User: The target is a transmembrane protein from Pseudomonas: MNVKLKSISASLVIMAALMGNAYAAINGCPAVTEITQSPEGNGYLYKAAGPGGQAWGGENPMTDEVDLEKLKFTVAAVRSNAKGEYFVACDYEGLKKDGVRLIFKTQAVPNTSGAGWKNECKADDPKLCAFE
The starting design is a 90-residue minibinder: MVEYGVVVKKTLEEAEELAKRVLKAIKGKDVESIKMAIIPVEEEGKTYYALVVGVDAPEELPISLKGNSEEELEPIVKEAERIFRELFGE

The two are predicted to dock like this:
């Protein structure tokens, strides 16, 4: 009796993609660990990955190089311009005169869903300043 | 929108270098106005140089003018802001 049993199933686990659809594009200010600093001709350039392949970005010509390990999130704000465009601005403070601002242009009026929102969102944890 | 920034330096040359950096950062951006001054402020027999910058733009710029002032320099920052507002009729 010759029984040859090859029971190697290539189980395809495609679970992670379905969970992404449960969120209505919940966004928030980048965590400090996501921020990069690079020297540029106008001082320093700050960036973080953002939704939809668009980066958070900002410059601060008024400061020297920042110690990112000491940087802390302080406040998020929704801003708009005369053209009816909306932006989220995220502020971070470090030691002494360190100040970083990242700006992200939204496609529509952000829904400020995080528990920390009032007129602005002042919180230690940027997750409290979620928006959609 | 209108934003202000103040940074205090011990020498005029340092303040002038910051002013040049601000102008380079704004170049090509959509601003309605920029007001900028280096204001000498005397405190306890020493002269400090405060660069004060105000920007008015129709849209949010990807530029921060945010400078954190050390507490010991706050009187100089406040005096520079007062003078700046007088110069520009605010």
């Amino acid at each position: 009796m010759n029984v040859k049993l090859k029971s190697i199933s290539a189980s395809l686990v495609i679970m992670a993609a379905l969970m992404g659809n449960a969120y209505a594009a919940i966004n928030g200010c980048p965590a400090v660990t996501e921020i990069t600093q690079s020297p540029e001709g106008n001082g320093y350039l700050y960036k973080a990955a953002g939704p939809g392949g668009q980066a958070w970005g900002g410059e601060n010509p008024m400061t020297d190089e920042v110690d990112l390990e000491k940087l802390k999130f302080t406040v998020a704000a929704v801003r708009s311009n005369a053209k009816g465009e909306y932006f989220v601005a995220c502020d971070y403070e470090g030691l002494k005169k360190d100040g970083v601002r990242l700006i992200f242009k939204t496609q529509a009026v952000p829904n400020t869903s995080g528990a920390g929102w009032k007129n602005e969102c002042k919180a230690d944890d940027p997750k409290l300043c979620a928006f959609e | 929108m209108v934003e202000y920034g103040v940074v205090v330096k011990k020498t005029l040359e340092e303040a002038e270098e910051l002013a040049k950096r601000v102008l380079k950062a704004i170049k090509g951006k959509d601003v309605e106005s920029i007001k900028m001054a280096i204001i000498p402020v005397e405190e306890e027999g020493k002269t400090y140089y405060a660069l004060v910058v105000g920007v008015d733009a129709p849209e949010e710029l990807p530029i921060s003018l945010k400078g954190n002032s050390e507490e010991e320099l706050e009187p100089i920052v406040k005096e520079a802001e007062r003078i700046f507002r007088e110069l520009f009729g605010e």
How does it sit on the target?

Advisor: Binder V7, L51, V53 and L65 gather around target M62, while V22, A25 and I63 cover target P61. A binder loop pairs its backbone with target E59 and N60, and salt bridges flank these contacts. All structures and binding outcomes here are computed, not measured.

User: What does R21->H/K29->R do?

Advisor: Binder R21 touches target N42 and P61, hydrogen-bonds to the P61 and T63 backbone and pairs with D64; binder K29 only grazes target E59. The variant underperforms the starting baseline in silico. No reliable pose emerges. Losing the arginine's bonds may matter, but the mutations' effects cannot be separated.

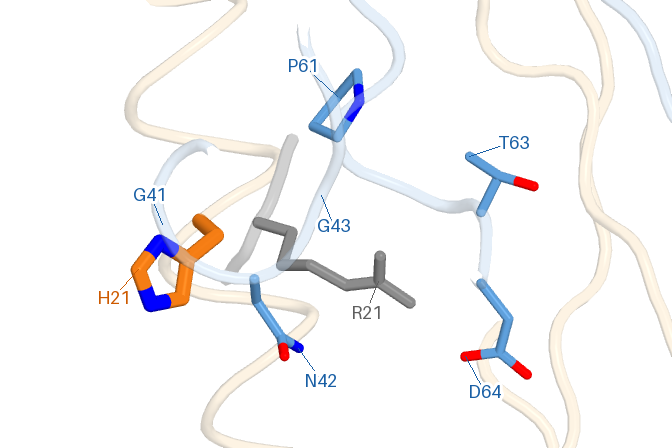
R21->H near target N42, P61, T63 and D64, with the old side chain gray, the new one orange and target residues blue. Each close-up shows one of several predicted models, with close polar atoms joined by dashes; the text counts only contacts that most of the models share.

User: And E60->I?

Advisor: Binder E60 lies against target R79, F87 and I103, forming a salt bridge with R79. This variant is predicted to bind far better and becomes the baseline. I60 contacts target R79, R101 and I103, suggesting that the nonpolar surface of I103 and the arginine stems matters more here than charge pairing.

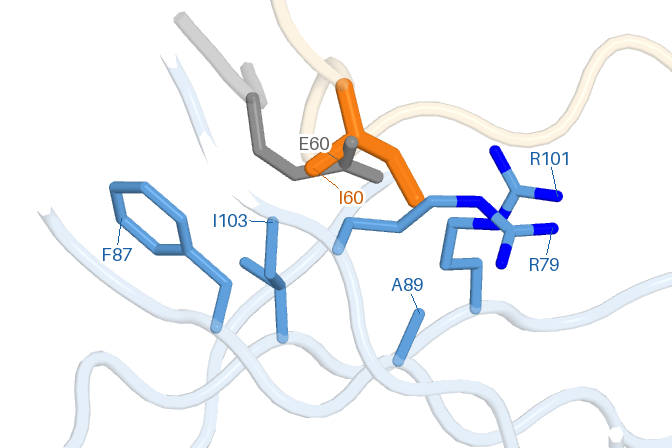
E60->I among target R79, F87, R101 and I103.

User: What about N68->D?

Advisor: Binder N68 rests against target K96 and D98. The mutation outperforms the baseline in silico and is kept. D68 hydrogen-bonds to target T63, which may outweigh the nearby negative charge of target D98.

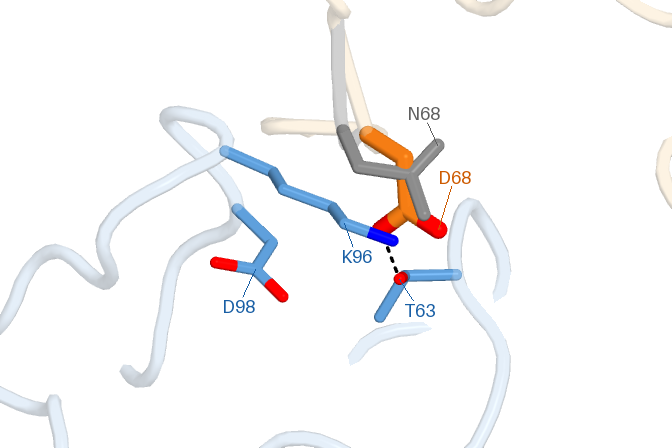
N68->D beside target T63, K96 and D98.

User: How does L18->F fare?

Advisor: L18, in the binder's first helix, touches target M62. The variant is predicted to bind far worse. F18 still reaches M62, but binder E17 and R21 lose their contacts with target N42, perhaps because the bulky ring shifts the helix.

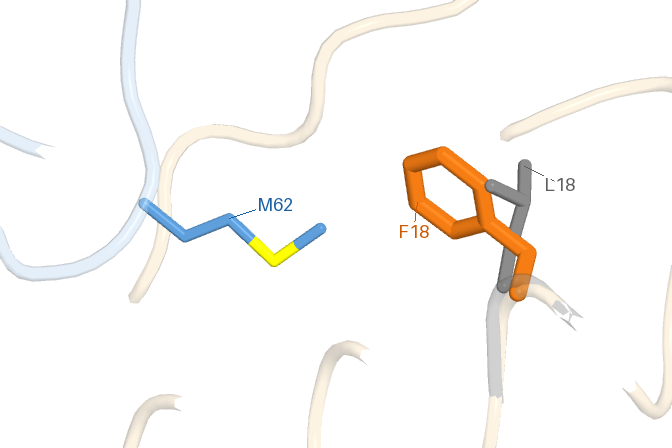
L18->F at target M62, with the old binder laid onto the new pose.

User: What happens with E3->Y?

Advisor: E3, on the binder's first strand, forms a salt bridge with target R101. Tyrosine underperforms by a wide margin in silico. The pose is uncertain, but a neutral ring cannot replace that charge pair, a likely cost.

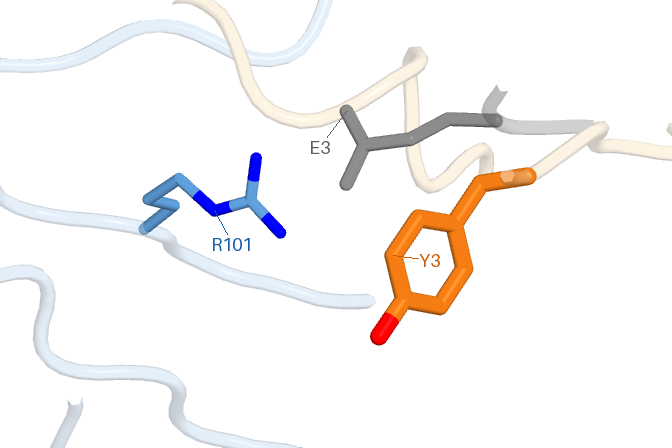
E3->Y near target R101, with the variant laid onto the earlier pose.

User: And P62->I?

Advisor: Binder loop residue P62 makes a backbone hydrogen bond with target E59 and touches target I103. The variant is predicted to bind much worse and has no dependable pose. Proline's rigidity may hold the loop in shape for backbone pairing.

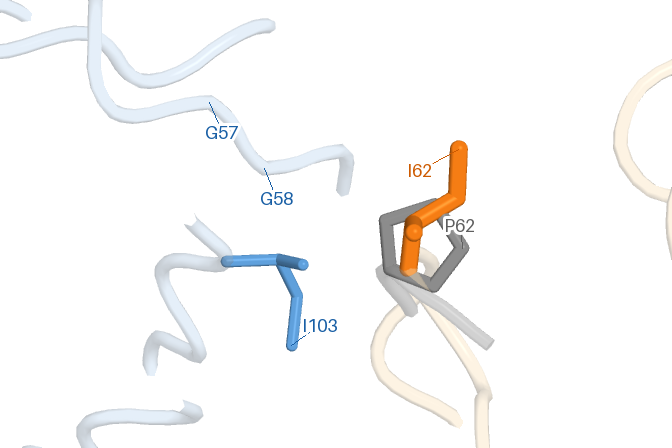
P62->I near target G57, G58 and I103.

User: What does K10->E do?

Advisor: K10 sits in a binder loop without lasting target contact. Reversing its charge underperforms heavily in silico. E10 makes no lasting contact either, while hydrogen bonds from binder E17 and R21 to target N42 disappear. Local contacts do not explain this result.

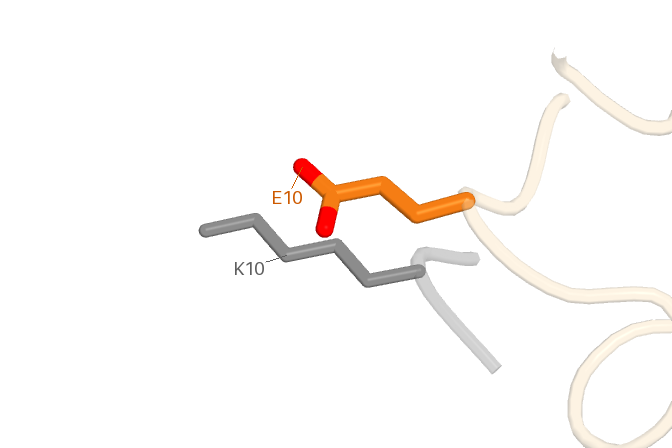
K10->E, with no target residue close enough to draw.

User: How about L65->I?

Advisor: L65, in the binder's pairing loop, leans on target M62. The variant is predicted to bind worse. I65 keeps that contact, but binder R21 and D68 lose hydrogen bonds to target T63. Branching next to the backbone may alter how the loop sits.

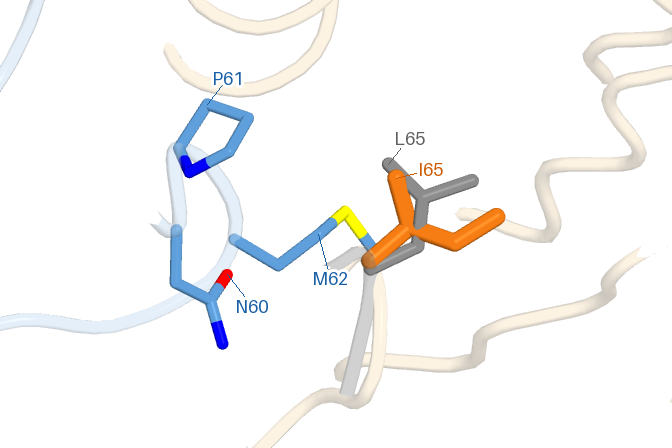
L65->I beside target N60, P61 and M62.

User: And L18->R/L65->F?

Advisor: Both binder leucines contact target M62. The pair outperforms the baseline in silico and is carried forward. R18 hydrogen-bonds to the target's M62 backbone and forms a salt bridge with target D64, which binder R21 gives up. F65 lies against target P61. Either the polar bonds or the ring's fit against proline could help, so neither mutation gets sole credit.

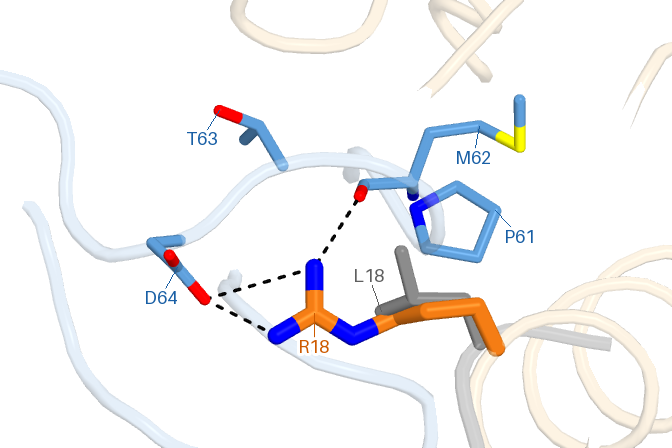
L18->R near target P61, M62, T63 and D64.

User: What does E3->Y do on this baseline?

Advisor: Binder E3 still pairs with target R101. The variant is again predicted to bind far worse. Y3 finds no stable partner, supporting the inference that the salt bridge matters.

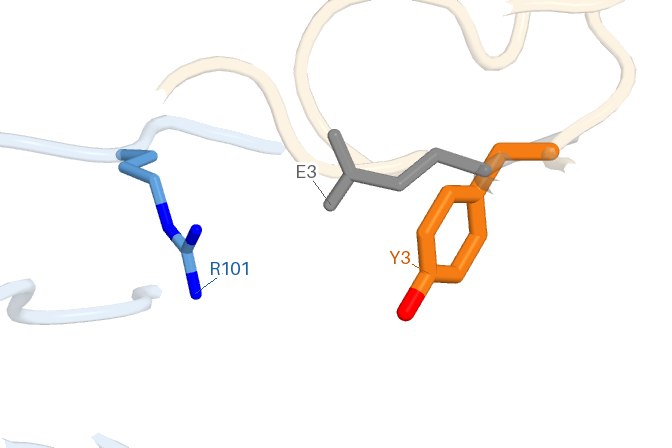
E3->Y beside target R101.

User: What about R21->E?

Advisor: Binder R21 now lies along target N42, G43 and P61. In silico, glutamate underperforms badly. The binder adopts a different pose, with E21 merely brushing target M62. A shorter, acidic side chain probably loses arginine's packing and may be repelled by target D64.

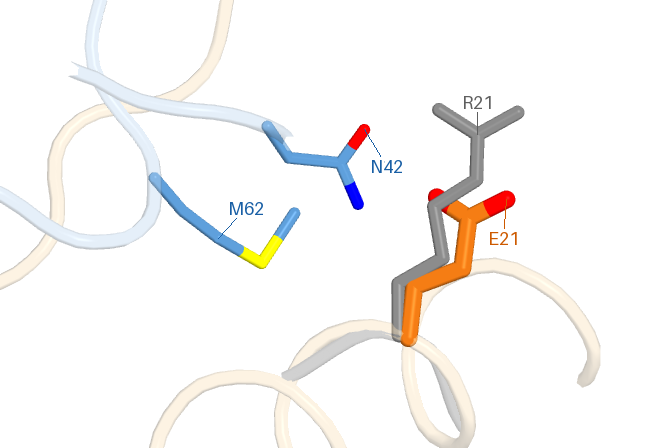
R21->E near target N42 and M62, with the old binder laid onto the new pose.

User: And K24->E?

Advisor: K24, on the same binder helix, only skims target N42. The variant is predicted to bind much worse. The pose changes, and E24 has no persistent contact. So faint a lost contact explains little, though added negative charge may be unwelcome near the target's acidic residues.

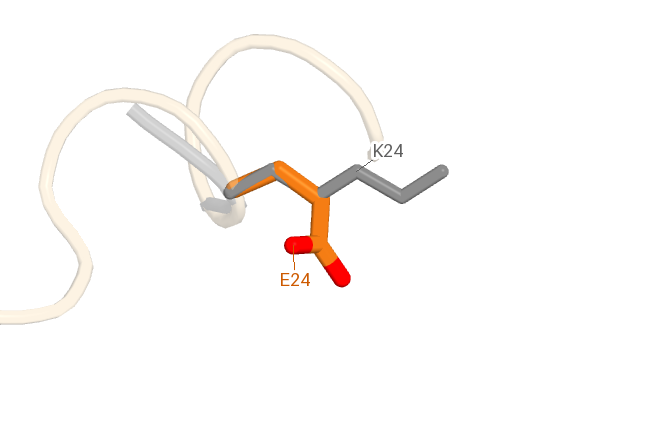
K24->E, with the old binder laid onto the new pose and no target residue close enough to draw.

User: How does F65->V fare?

Advisor: Binder F65 rests on target P61. Valine greatly underperforms in silico. V65 touches target M62 instead, binder L61 loses its backbone hydrogen bond to target R101, and binder S64 leaves target G99 and V100. Like isoleucine, valine branches near the backbone, which may unsettle the loop.

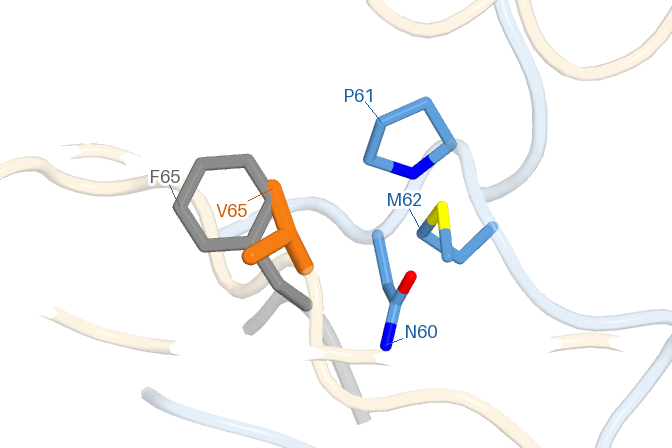
F65->V beside target N60, P61 and M62.

User: What happens with A25->H/D68->K?

Advisor: Binder A25 touches target P61 from the helix; binder D68 hydrogen-bonds to target T63 and contacts K96 and D98. The pair is predicted to bind far worse. H25 reaches target E59 and P61, while K68 loses the hydrogen bond and scarcely meets target K96 and K97. Crowding by histidine or repulsion between lysines could be responsible.

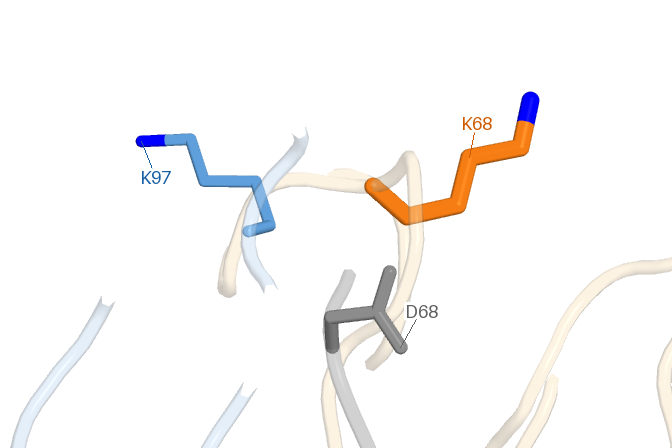
D68->K near target K97, with the old binder laid onto the new pose.

User: And R18->I/S64->D?

Advisor: Binder R18 bonds to target D64 and the M62 backbone. Binder S64 pairs its backbone with target E59 and touches N60, G99 and V100. The variant underperforms the baseline in silico. I18 only packs against target M62. The binder's new D64 keeps serine's contacts and adds a hydrogen bond to the target's V100 backbone, but sits near target E93. That repulsion, the lost arginine bonds, or both may be the cause.

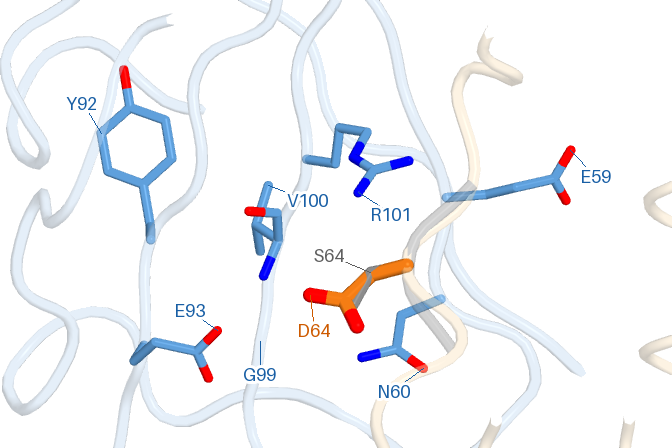
S64->D among target E59, N60, E93, G99 and V100.

User: What about E59->H in the binder?

Advisor: This loop glutamate touches and hydrogen-bonds to target N81. The variant is predicted to bind much worse. In a changed pose, H59 pairs its backbone with target E59 and contacts target I103, suggesting that the glutamate helps keep the loop in register.

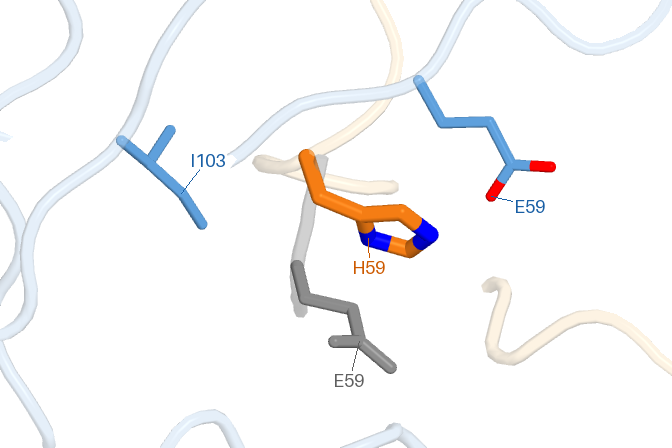
Binder E59->H near target E59 and I103, with the old binder laid onto the new pose.

User: Which design comes out best overall?

Advisor: The baseline carrying L18->R/E60->I/L65->F/N68->D, which is predicted to bind far better than the start and has a confidently modelled interface.
Its sequence is: MVEYGVVVKKTLEEAEERAKRVLKAIKGKDVESIKMAIIPVEEEGKTYYALVVGVDAPEILPISFKGDSEEELEPIVKEAERIFRELFGE

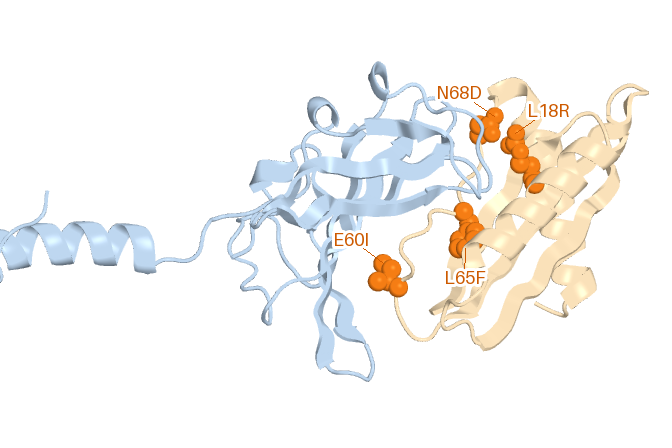
The final complex, with the target pale blue, the binder pale orange and side chains that differ from the start as orange spheres.

User: What does this target want from a binder?

Advisor: The predictions favor nonpolar cover over target P61 and M62, beside a loop whose backbone pairs with target E59, N60 and G99. In that binder loop, they favor hydrophobic I60 against target R79, R101 and I103, proline at 62, and phenylalanine or leucine at 65.

Around this core, they favor matched polar partners: binder E3 with target R101, binder E59 with target N81, and binder D68 with target T63. On the binder helix, they favor arginine at 21 and, at least alongside F65, arginine at 18 facing target D64.

They disfavor isoleucine or valine at binder position 65, phenylalanine at 18, tyrosine at 3, and glutamate in place of binder K10, R21 or K24, even where direct contact is faint or absent.